A binder for this site on a Sphingomonas transcription regulator protein had to cover aromatic and aliphatic side chains while accommodating the acidic and basic residues scattered among them. The starting point was a 66-residue minibinder with three helices. All structures and binding effects described here were model predictions, and experiments might show otherwise.

Target sequence: MTVARDAVSAGLRDFYLRTHRLLDGLMKDTGASFARARLLGYIHKEGPVRSTDIAESMAYAPRTVTVAIDALEREGLVRRDQDPADRRAKYISITDAGLAALCAAEPTKQRFVDSLYRALTDEEALQLARLIGKLNDRLEEIQAECAAEQAGSAG

Starting binder sequence: MTLQELKEEFFERSRPAPTFEEKNEVAKEIIEEYFDDFESPEEIKEFLEVAEDISRDQMKDFFDFL

Computed backbone of the complex, before any changes:
């Protein structure tokens, strides 16, 4: 049992690290990234938006948003416009280049995901999802137990 | 490089680093490489605080993309 748990833990770590590095590299070759795709997707769907709207929606620190938007603007993927009704407010919109970068990311992601899951039969994929689901359910129970313990010890 | 450019440098170089340990190494490398570009200890402190925020937020991007 301990050997099996160690194998699961090591496998999950290796899967995450290898997937992250490989997918990011593939995205970079297309002029996109998974971080940019998420951010550009929000701006495209909801734009024009303010930096505070982005921080709220993405659950990012305001300083992360500032740095990320500055980088995207430097690369020509977004632009800032002054709100005519409020001279201090800046709105962020996607550019044509930003939309092109956003659209490039999806086929690369899909090809990667398709290629990766070719290693599993449908039956194996369903079993894996079931097993991951059991662990996620256990995490929810642990969170409830921790919350109950904290509430009890506050007394 | 300006403090803002150093923050952007961290953002881009740390993005492919999947762990906090690797992201911390990127921050250290930037401080070592561009030490003379920091105008004060306060700028180094600010850089590190922003790097910590960026690191936490970048960890979210991978799982939300898939």
């Amino acid at each position: 049992m301990t050997v099996a748990r160690d194998a699961v833990s090591a496998g999950l770590r290796d899967f995450y690290l290898r997937t992250h590095r490989l997918l990011d590299g593939l995205m970079k070759d297309t002029g996109a990234s998974f971080a940019r795709a998420r951010l550009l997707g929000y701006i495209h769907k909801e734009g024009p938006v303010r930096s505070t709207d982005i921080a709220e929606s993405m659950a990012y620190a305001p300083r992360t948003v500032t740095v990320a938007i500055d980088a995207l603007e430097r690369e020509g993927l977004v632009r800032r416009d002054q709100d005519p009704a409020d001279r201090r407010a800046k709105y962020i919109s996607i550019t044509d280049a930003g939309l092109a970068a956003l659209c490039a990311a999806e086929p690369t992601k899909q090809r990667f995901v398709d290629s990766l899951y070719r290693a599993l039969t449908d039956e194996e994929a369903l079993q894996l999802a079931r097993l991951i689901g059991k662990l996620n359910d256990r995490l929810e129970e642990i969170q409830a137990e921790c919350a109950a313990e904290q509430a009890g010890s506050a007394g | 490089m300006t403090l803002q450019e150093l923050k952007e440098e961290f953002f881009e170089r740390s993005r492919p680093a999947p762990t906090f340990e690797e992201k911390n190494e990127v921050a250290k490398e930037i401080i070592e490489e561009y030490f003379d570009d920091f105008e004060s200890p306060e700028e180094i402190k600010e850089f590190l605080e922003v790097a910590e925020d960026i690191s936490r937020d970048q960890m979210k991007d991978f799982f939300d993309f898939l």

Each step mutated the best design so far and was judged against it. Mutated residues always belong to the binder, and the partners they touched belong to the target.

## Step 1: The end of helix 1

In p.Arg15Gln + p.Pro16Arg, the original arginine had paired with target Asp24 but lay near Arg36, while the proline only grazed His20 and Asp24. The variant gained predicted affinity and was carried forward. Gln15 hydrogen-bonded to Ser33, and Arg16 took over the Asp24 salt bridge and bonded to the Ala32 backbone. Shifting the charge probably preserved the attraction while easing repulsion from Arg36.

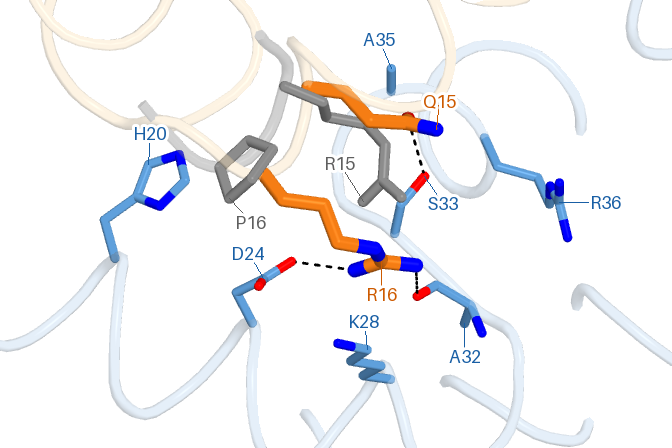
Close-up of p.Arg15Gln + p.Pro16Arg near target Asp24, Ser33 and Arg36, with old side chains gray, new ones orange and target residues blue. Each close-up shows one of several predicted models, with close polar atoms joined by dashes; only those that persist from model to model count as bonds in the text.

## Step 2: Hydrophobic residues of helix 3

Before p.Ile54Asn + p.Phe65Glu, Ile54 rested on target Thr64 and Val67, and Phe65 on Leu23, Phe34 and Lys109. The resulting binder was predicted to grip far less firmly. No reliable binding mode emerged, plausibly because burying polar groups against these surfaces was costly.

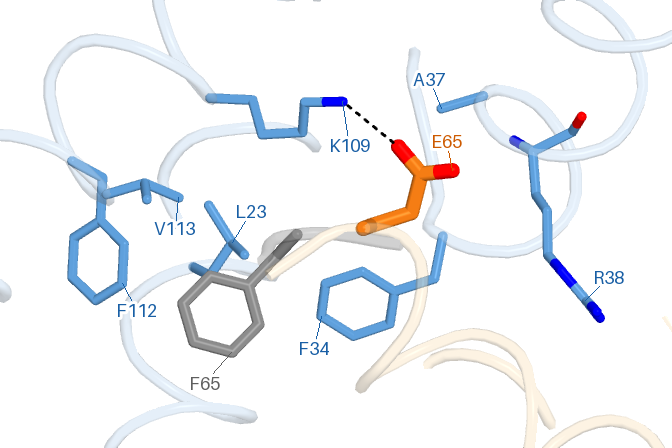
p.Phe65Glu beside target Leu23, Phe34 and Lys109.

## Step 3: Positions 16 and 57

The pair p.Arg16Leu + p.Asp57Tyr replaced the partner of target Asp24 and an aspartate hydrogen-bonded to Thr64 and the Ala61 backbone. The complex was expected to be much less stable. Both new residues still touched the target, but the Asp24 salt bridge and Thr64 hydrogen bond were gone, and either loss may have mattered.

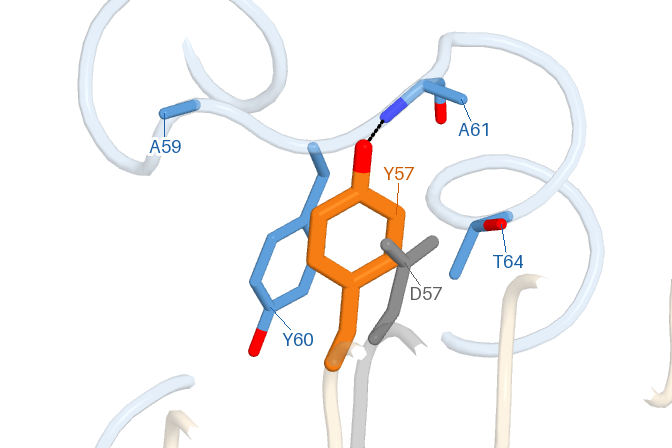
p.Asp57Tyr beside target Tyr60, Ala61 and Thr64.

## Step 4: Positions 4 and 49

In p.Gln4His + p.Glu49Asp, Gln4 had hydrogen-bonded to target Asp70, and Glu49 had paired with Arg63. The predicted effect was about neutral, and neither mutation was kept. His4 retained its bond, while Asp49 traded the salt bridge for a backbone hydrogen bond, suggesting that the bridge contributed little.

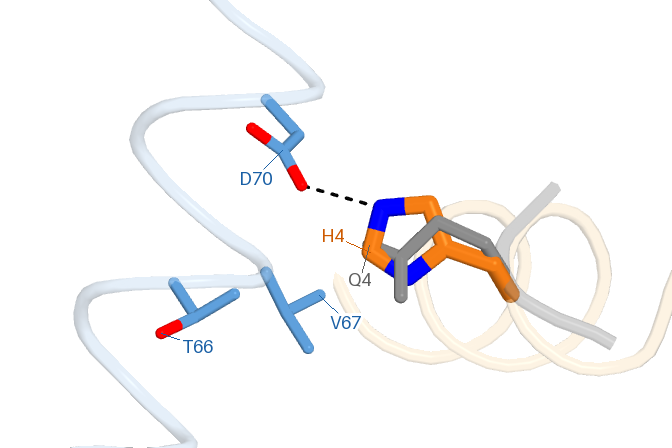
p.Gln4His beside target Asp70.

## Step 5: Positions 15, 16 and 59

The set p.Gln15Arg + p.Arg16Pro + p.Met59Gln restored the original residues facing target Ser33 and Asp24 and replaced a methionine that grazed Tyr16. Predicted binding moved downward. Gln59 remained marginal, while Arg15 reached Asp24 close to both Lys28 and Arg36, again suggesting repulsion.

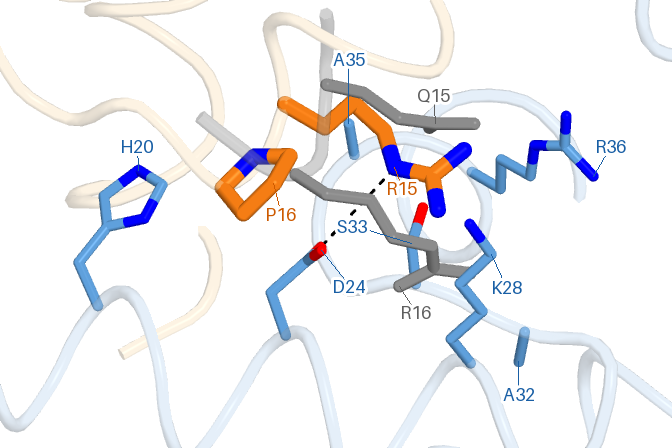
p.Gln15Arg + p.Arg16Pro near target Asp24, Lys28 and Arg36.

## Step 6: Charges on helix 3

Before p.Glu49Met + p.Lys60Met, Glu49 paired with target Arg63, and Lys60 bonded to the Ala59 backbone. The variant roughly kept its predicted affinity and was not adopted. Neither methionine made appreciable contact, so both original interactions appeared dispensable.

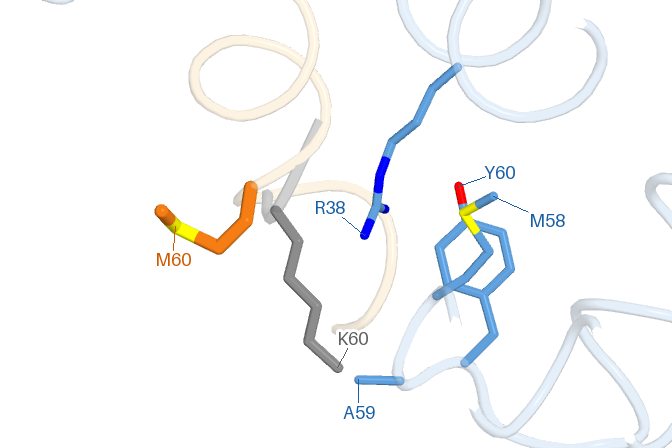
p.Lys60Met near target Met58 and Ala59.

## Step 7: Positions 8 and 57

With p.Glu8Lys + p.Asp57Phe, the binder exchanged a glutamate between target Asp70 and Arg74 and the aspartate bonded to Ala61 and Thr64. Its modelled grip was far weaker, with no dependable placement. As in step 3, an aromatic ring may have suited position 57 poorly, although the charge reversal could also have contributed.

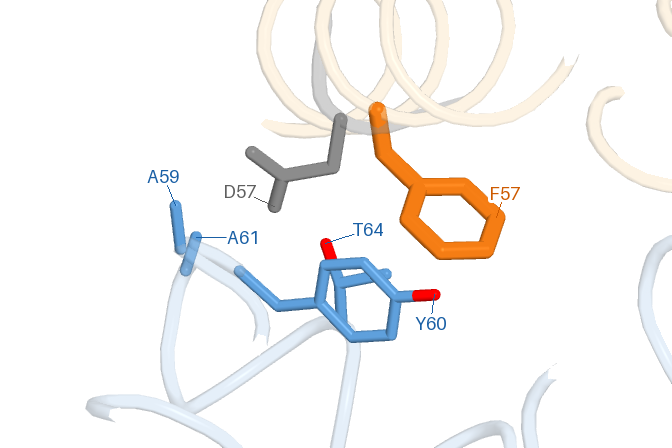
p.Asp57Phe beside target Tyr60, Ala61 and Thr64.

## Step 8: Helix 1 and the following loop

In p.Lys7Val + p.Arg16Thr + p.Pro18Ser, Lys7 had touched target Val67, Arg16 had paired with Asp24, and Pro18 had covered Tyr16, Leu17, His20 and Arg21. A much less stable complex was predicted. Ser18 hydrogen-bonded to His20, but Val7 hardly reached Val67 and Thr16 could form no salt bridge, losses that probably outweighed the new bond.

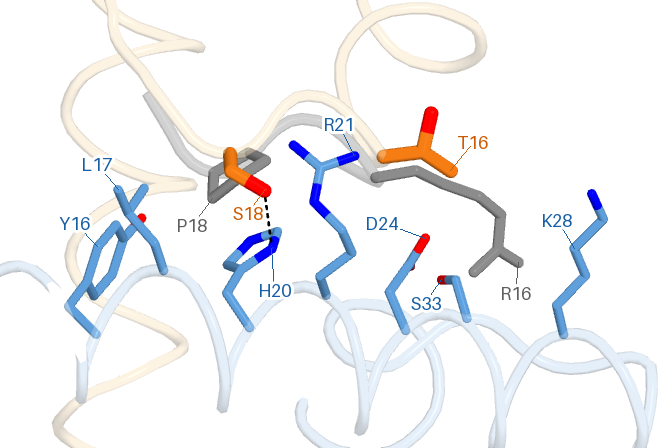
p.Arg16Thr + p.Pro18Ser near target Tyr16, His20 and Asp24.

## Step 9: Positions 18 and 53

The pair p.Pro18Ala + p.Asp53Leu changed that same proline and an aspartate salt-bridged to target Arg63. The computed effect was favorable, and both mutations were retained. Ala18 kept the backbone bond to target Tyr16, and Leu53 lay against Ala61 and Arg63. Nonpolar packing may have served better than an exposed ion pair, though neither mutation was tested alone.

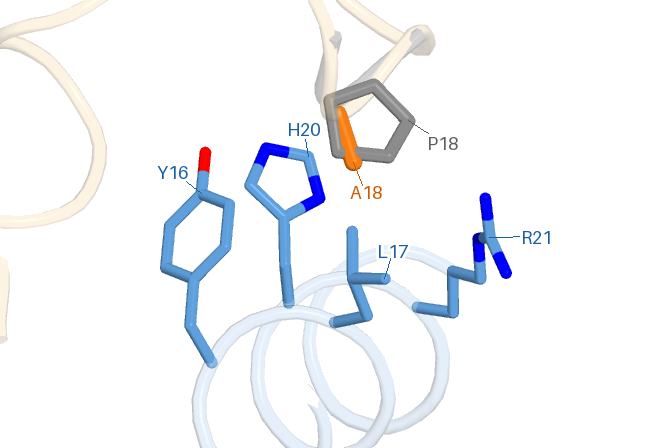
p.Pro18Ala beside target Tyr16, Leu17, His20 and Arg21.

## Step 10: The middle of helix 3

Before p.Leu53Glu + p.Ile54Leu, Leu53 touched target Ala61 and Arg63, and Ile54 touched Thr64 and Val67. The predicted direction for binding was downward. Glu53 formed a salt bridge with Arg63 and Leu54 kept the same partners, but binder Phe11 lost Val67. An acid again appeared inferior to leucine at position 53, though the reshaped neighbor may have shared responsibility.

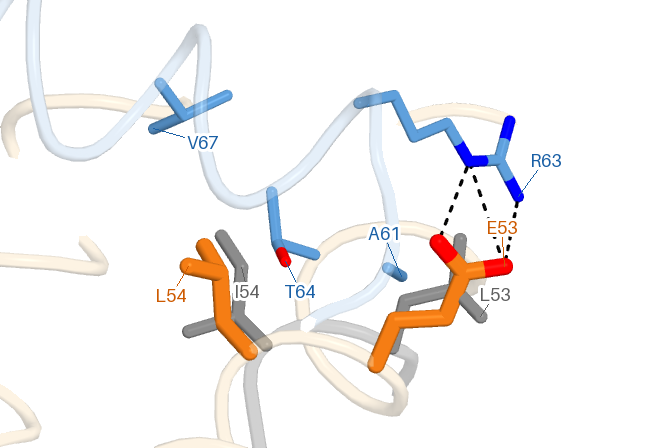
p.Leu53Glu + p.Ile54Leu against target Arg63, Thr64 and Val67.

## Step 11: Helix 3 and the terminus

In p.Leu53Pro + p.Asp61Met + p.Leu66Arg, Leu53 had rested on target Ala61 and Arg63, Asp61 had bonded to Arg38 and Tyr60, and Leu66 had made only glancing contacts. The variant lost much of its predicted affinity and could not be placed reliably. Proline may have disrupted the helix, and methionine could not reproduce the aspartate's bonds.

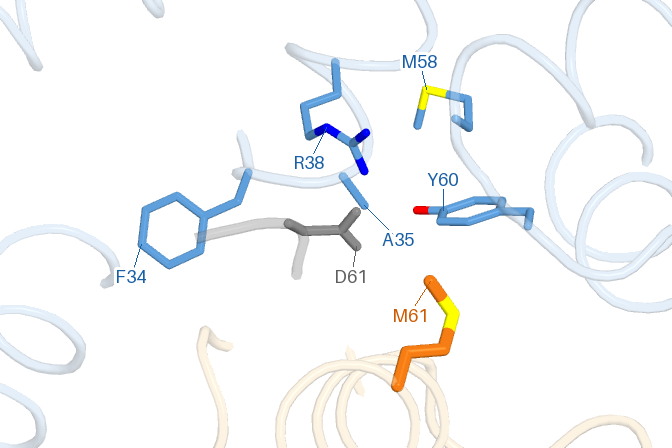
p.Asp61Met near target Arg38 and Tyr60, with the variant laid onto the earlier design's pose.

## Step 12: The middle of helix 1

The pair p.Lys7Tyr + p.Phe11Val altered two residues touching target Val67, with Phe11 also covering Ala35 and Ala68. The binder was predicted to hold far less firmly. Both replacements touched only Val67, suggesting that valine left unfilled the space over the two alanines.

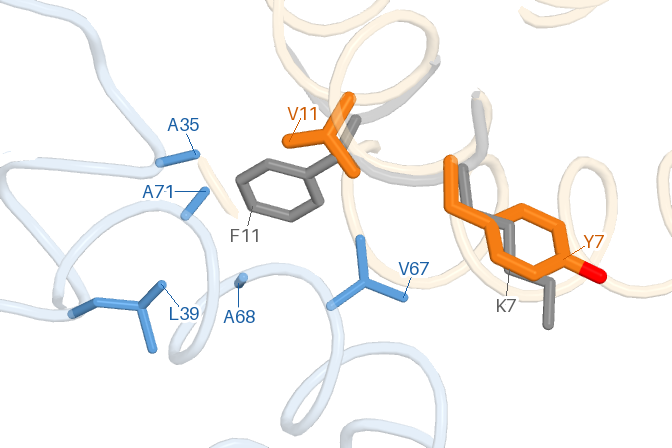
p.Lys7Tyr + p.Phe11Val near target Ala35, Val67 and Ala68.

## Step 13: Charges on helix 1

Before p.Glu12Arg + p.Arg16Lys, Glu12 paired with target Arg36, and Arg16 with Asp24. The modelled complex became less stable. Both salt bridges disappeared, although Lys16 still touched Asp24. Positive charge alone apparently did not reproduce arginine's reach and bonding geometry.

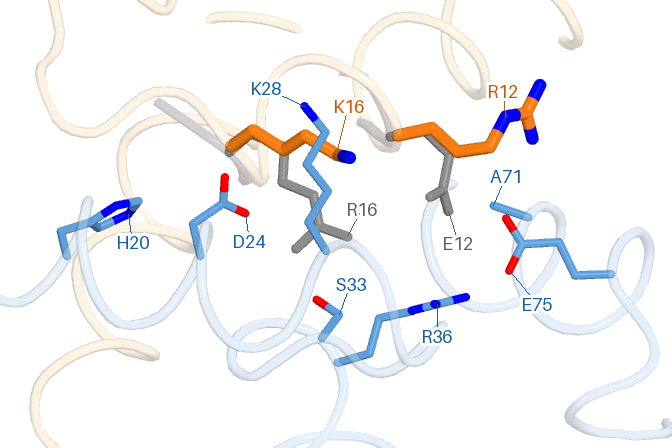
p.Glu12Arg + p.Arg16Lys near target Asp24, Arg36 and Glu75.

## Step 14: The loop and helix 2

In p.Ala17Asn + p.Glu22Trp, Ala17 had grazed target His20, and Glu22 had paired with Arg21. The predicted effect was strongly unfavorable. Trp22 found no steady partner, Asn17 made little contact, and binder Ala18 lost its backbone bond to target Tyr16. A displaced loop may have compounded the missing salt bridge.

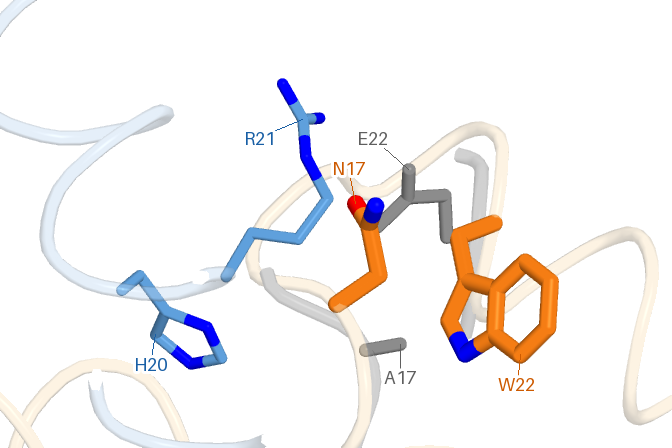
p.Ala17Asn + p.Glu22Trp near target His20 and Arg21.

## Step 15: Positions 8, 62 and 65

The set p.Glu8Gly + p.Phe62Ile + p.Phe65Val replaced the glutamate between target Asp70 and Arg74 and two rings that both touched Phe34. Predicted binding moved upward, and all three mutations were kept. Ile62 preserved the contacts with Tyr16, Thr19, His20 and Phe34 and added Leu23, while Val65 touched Phe34, Arg38 and Lys109. Gly8 gave up both the salt bridge and the nearby like charge. Better fit or reduced repulsion could have explained the gain.

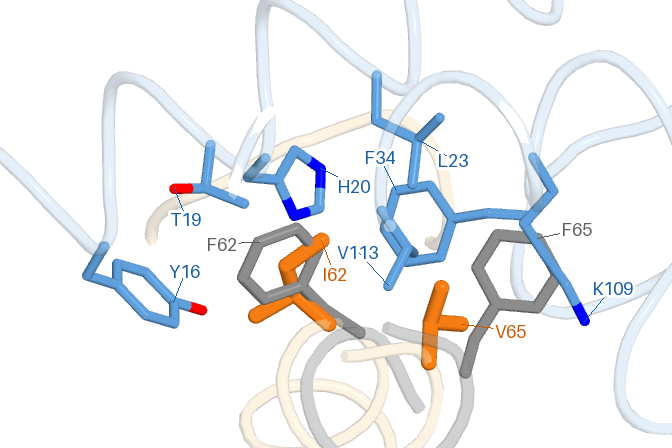
p.Phe62Ile + p.Phe65Val against target Tyr16, Leu23, Phe34 and Lys109.

## Step 16: Positions 62 and 63

Before p.Ile62Thr + p.Phe63Gln, Ile62 filled the patch around target Leu23 and Phe34, and Phe63 lay on Phe15 and Tyr16. The variant's computed affinity fell sharply. Thr62 hydrogen-bonded to Tyr16 but lost Thr19, Leu23 and Phe34, and Gln63 hardly touched the target. One polar bond probably could not repay the lost hydrophobic burial.

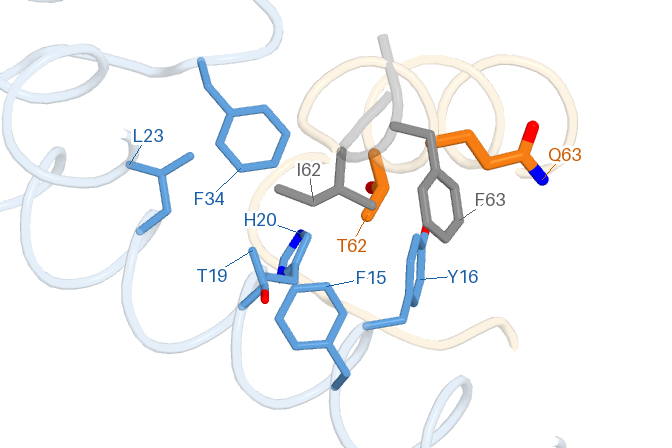
p.Ile62Thr + p.Phe63Gln near target Phe15, Tyr16, Leu23 and Phe34.

## Step 17: Positions 15, 16 and 62

The set p.Gln15Phe + p.Arg16Thr + p.Ile62Phe changed the partners of target Ser33, Asp24 and the Leu23 patch, respectively. A far looser grip was predicted. Binder Phe15 touched Phe34 and Ala35 without bonding to Ser33, Thr16 offered Asp24 only a hydrogen bond, and Phe62 missed Leu23 and Phe34. Any of these changes could have contributed.

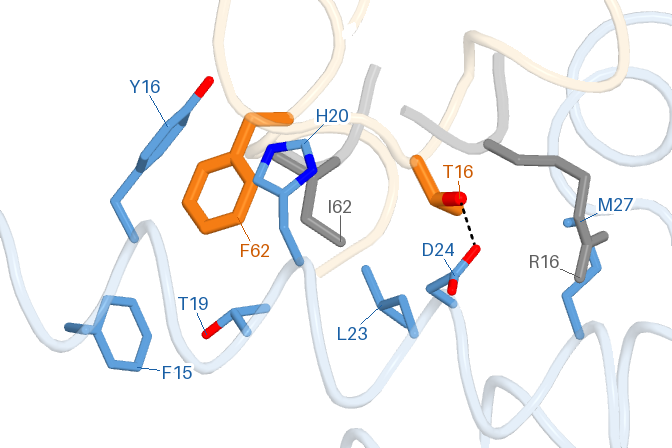
p.Arg16Thr + p.Ile62Phe near target His20, Leu23 and Asp24.

## Step 18: Positions 5, 16 and 64

In p.Glu5Met + p.Arg16Lys + p.Asp64Asn, Glu5 had touched target Arg74, while Arg16 and Asp64 had formed salt bridges with Asp24 and Arg38. The complex was expected to be far less stable, and no credible arrangement emerged. Asparagine lacked the charge for one bridge, and lysine had missed the other in step 13, so both may have been lost.

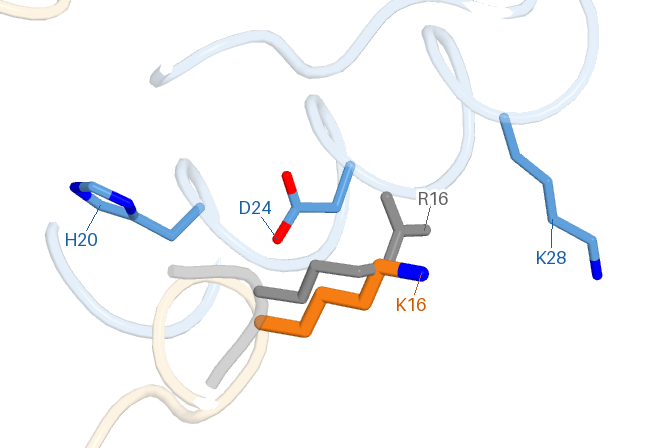
p.Arg16Lys near target His20, Asp24 and Lys28.

## The final design and the target's preferences

The best design overall came from step 15 and combined the mutations of steps 1, 9 and 15. It was predicted to bind far better than the start, with a confidently modelled interface.

Final binder sequence: MTLQELKGEFFERSQRAATFEEKNEVAKEIIEEYFDDFESPEEIKEFLEVAELISRDQMKDIFDVL

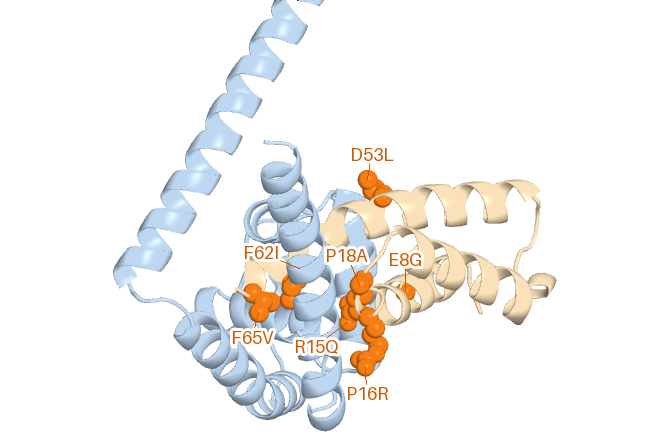
The whole final complex, with the target pale blue, the binder pale orange and side chains differing from the start as orange spheres.

Because mutations always came in groups, preferences at single positions remained inferences. The predictions favored two hydrophobic patches: binder Phe11 and Ile54 around target Val67, with Leu53 nearby, and binder Ile62, Phe63 and Val65 across target Phe15, Tyr16, Leu23 and Phe34. Aliphatic side chains appeared sufficient at positions 62 and 65.

Around these patches, they favored binder Arg16 facing target Asp24, neutral Gln15 at Ser33, and Asp57 bonded to Ala61 and Thr64. Acids at binder positions 12, 22 and 64 met target Arg36, Arg21 and Arg38, while Asp61 bonded to Tyr60. Binder positions 4, 49 and 60 appeared tolerant. The predictions argued against polar residues in the hydrophobic patches, a small side chain at 11, aromatic rings at 57, proline within helix 3, and any tested replacement for Arg16.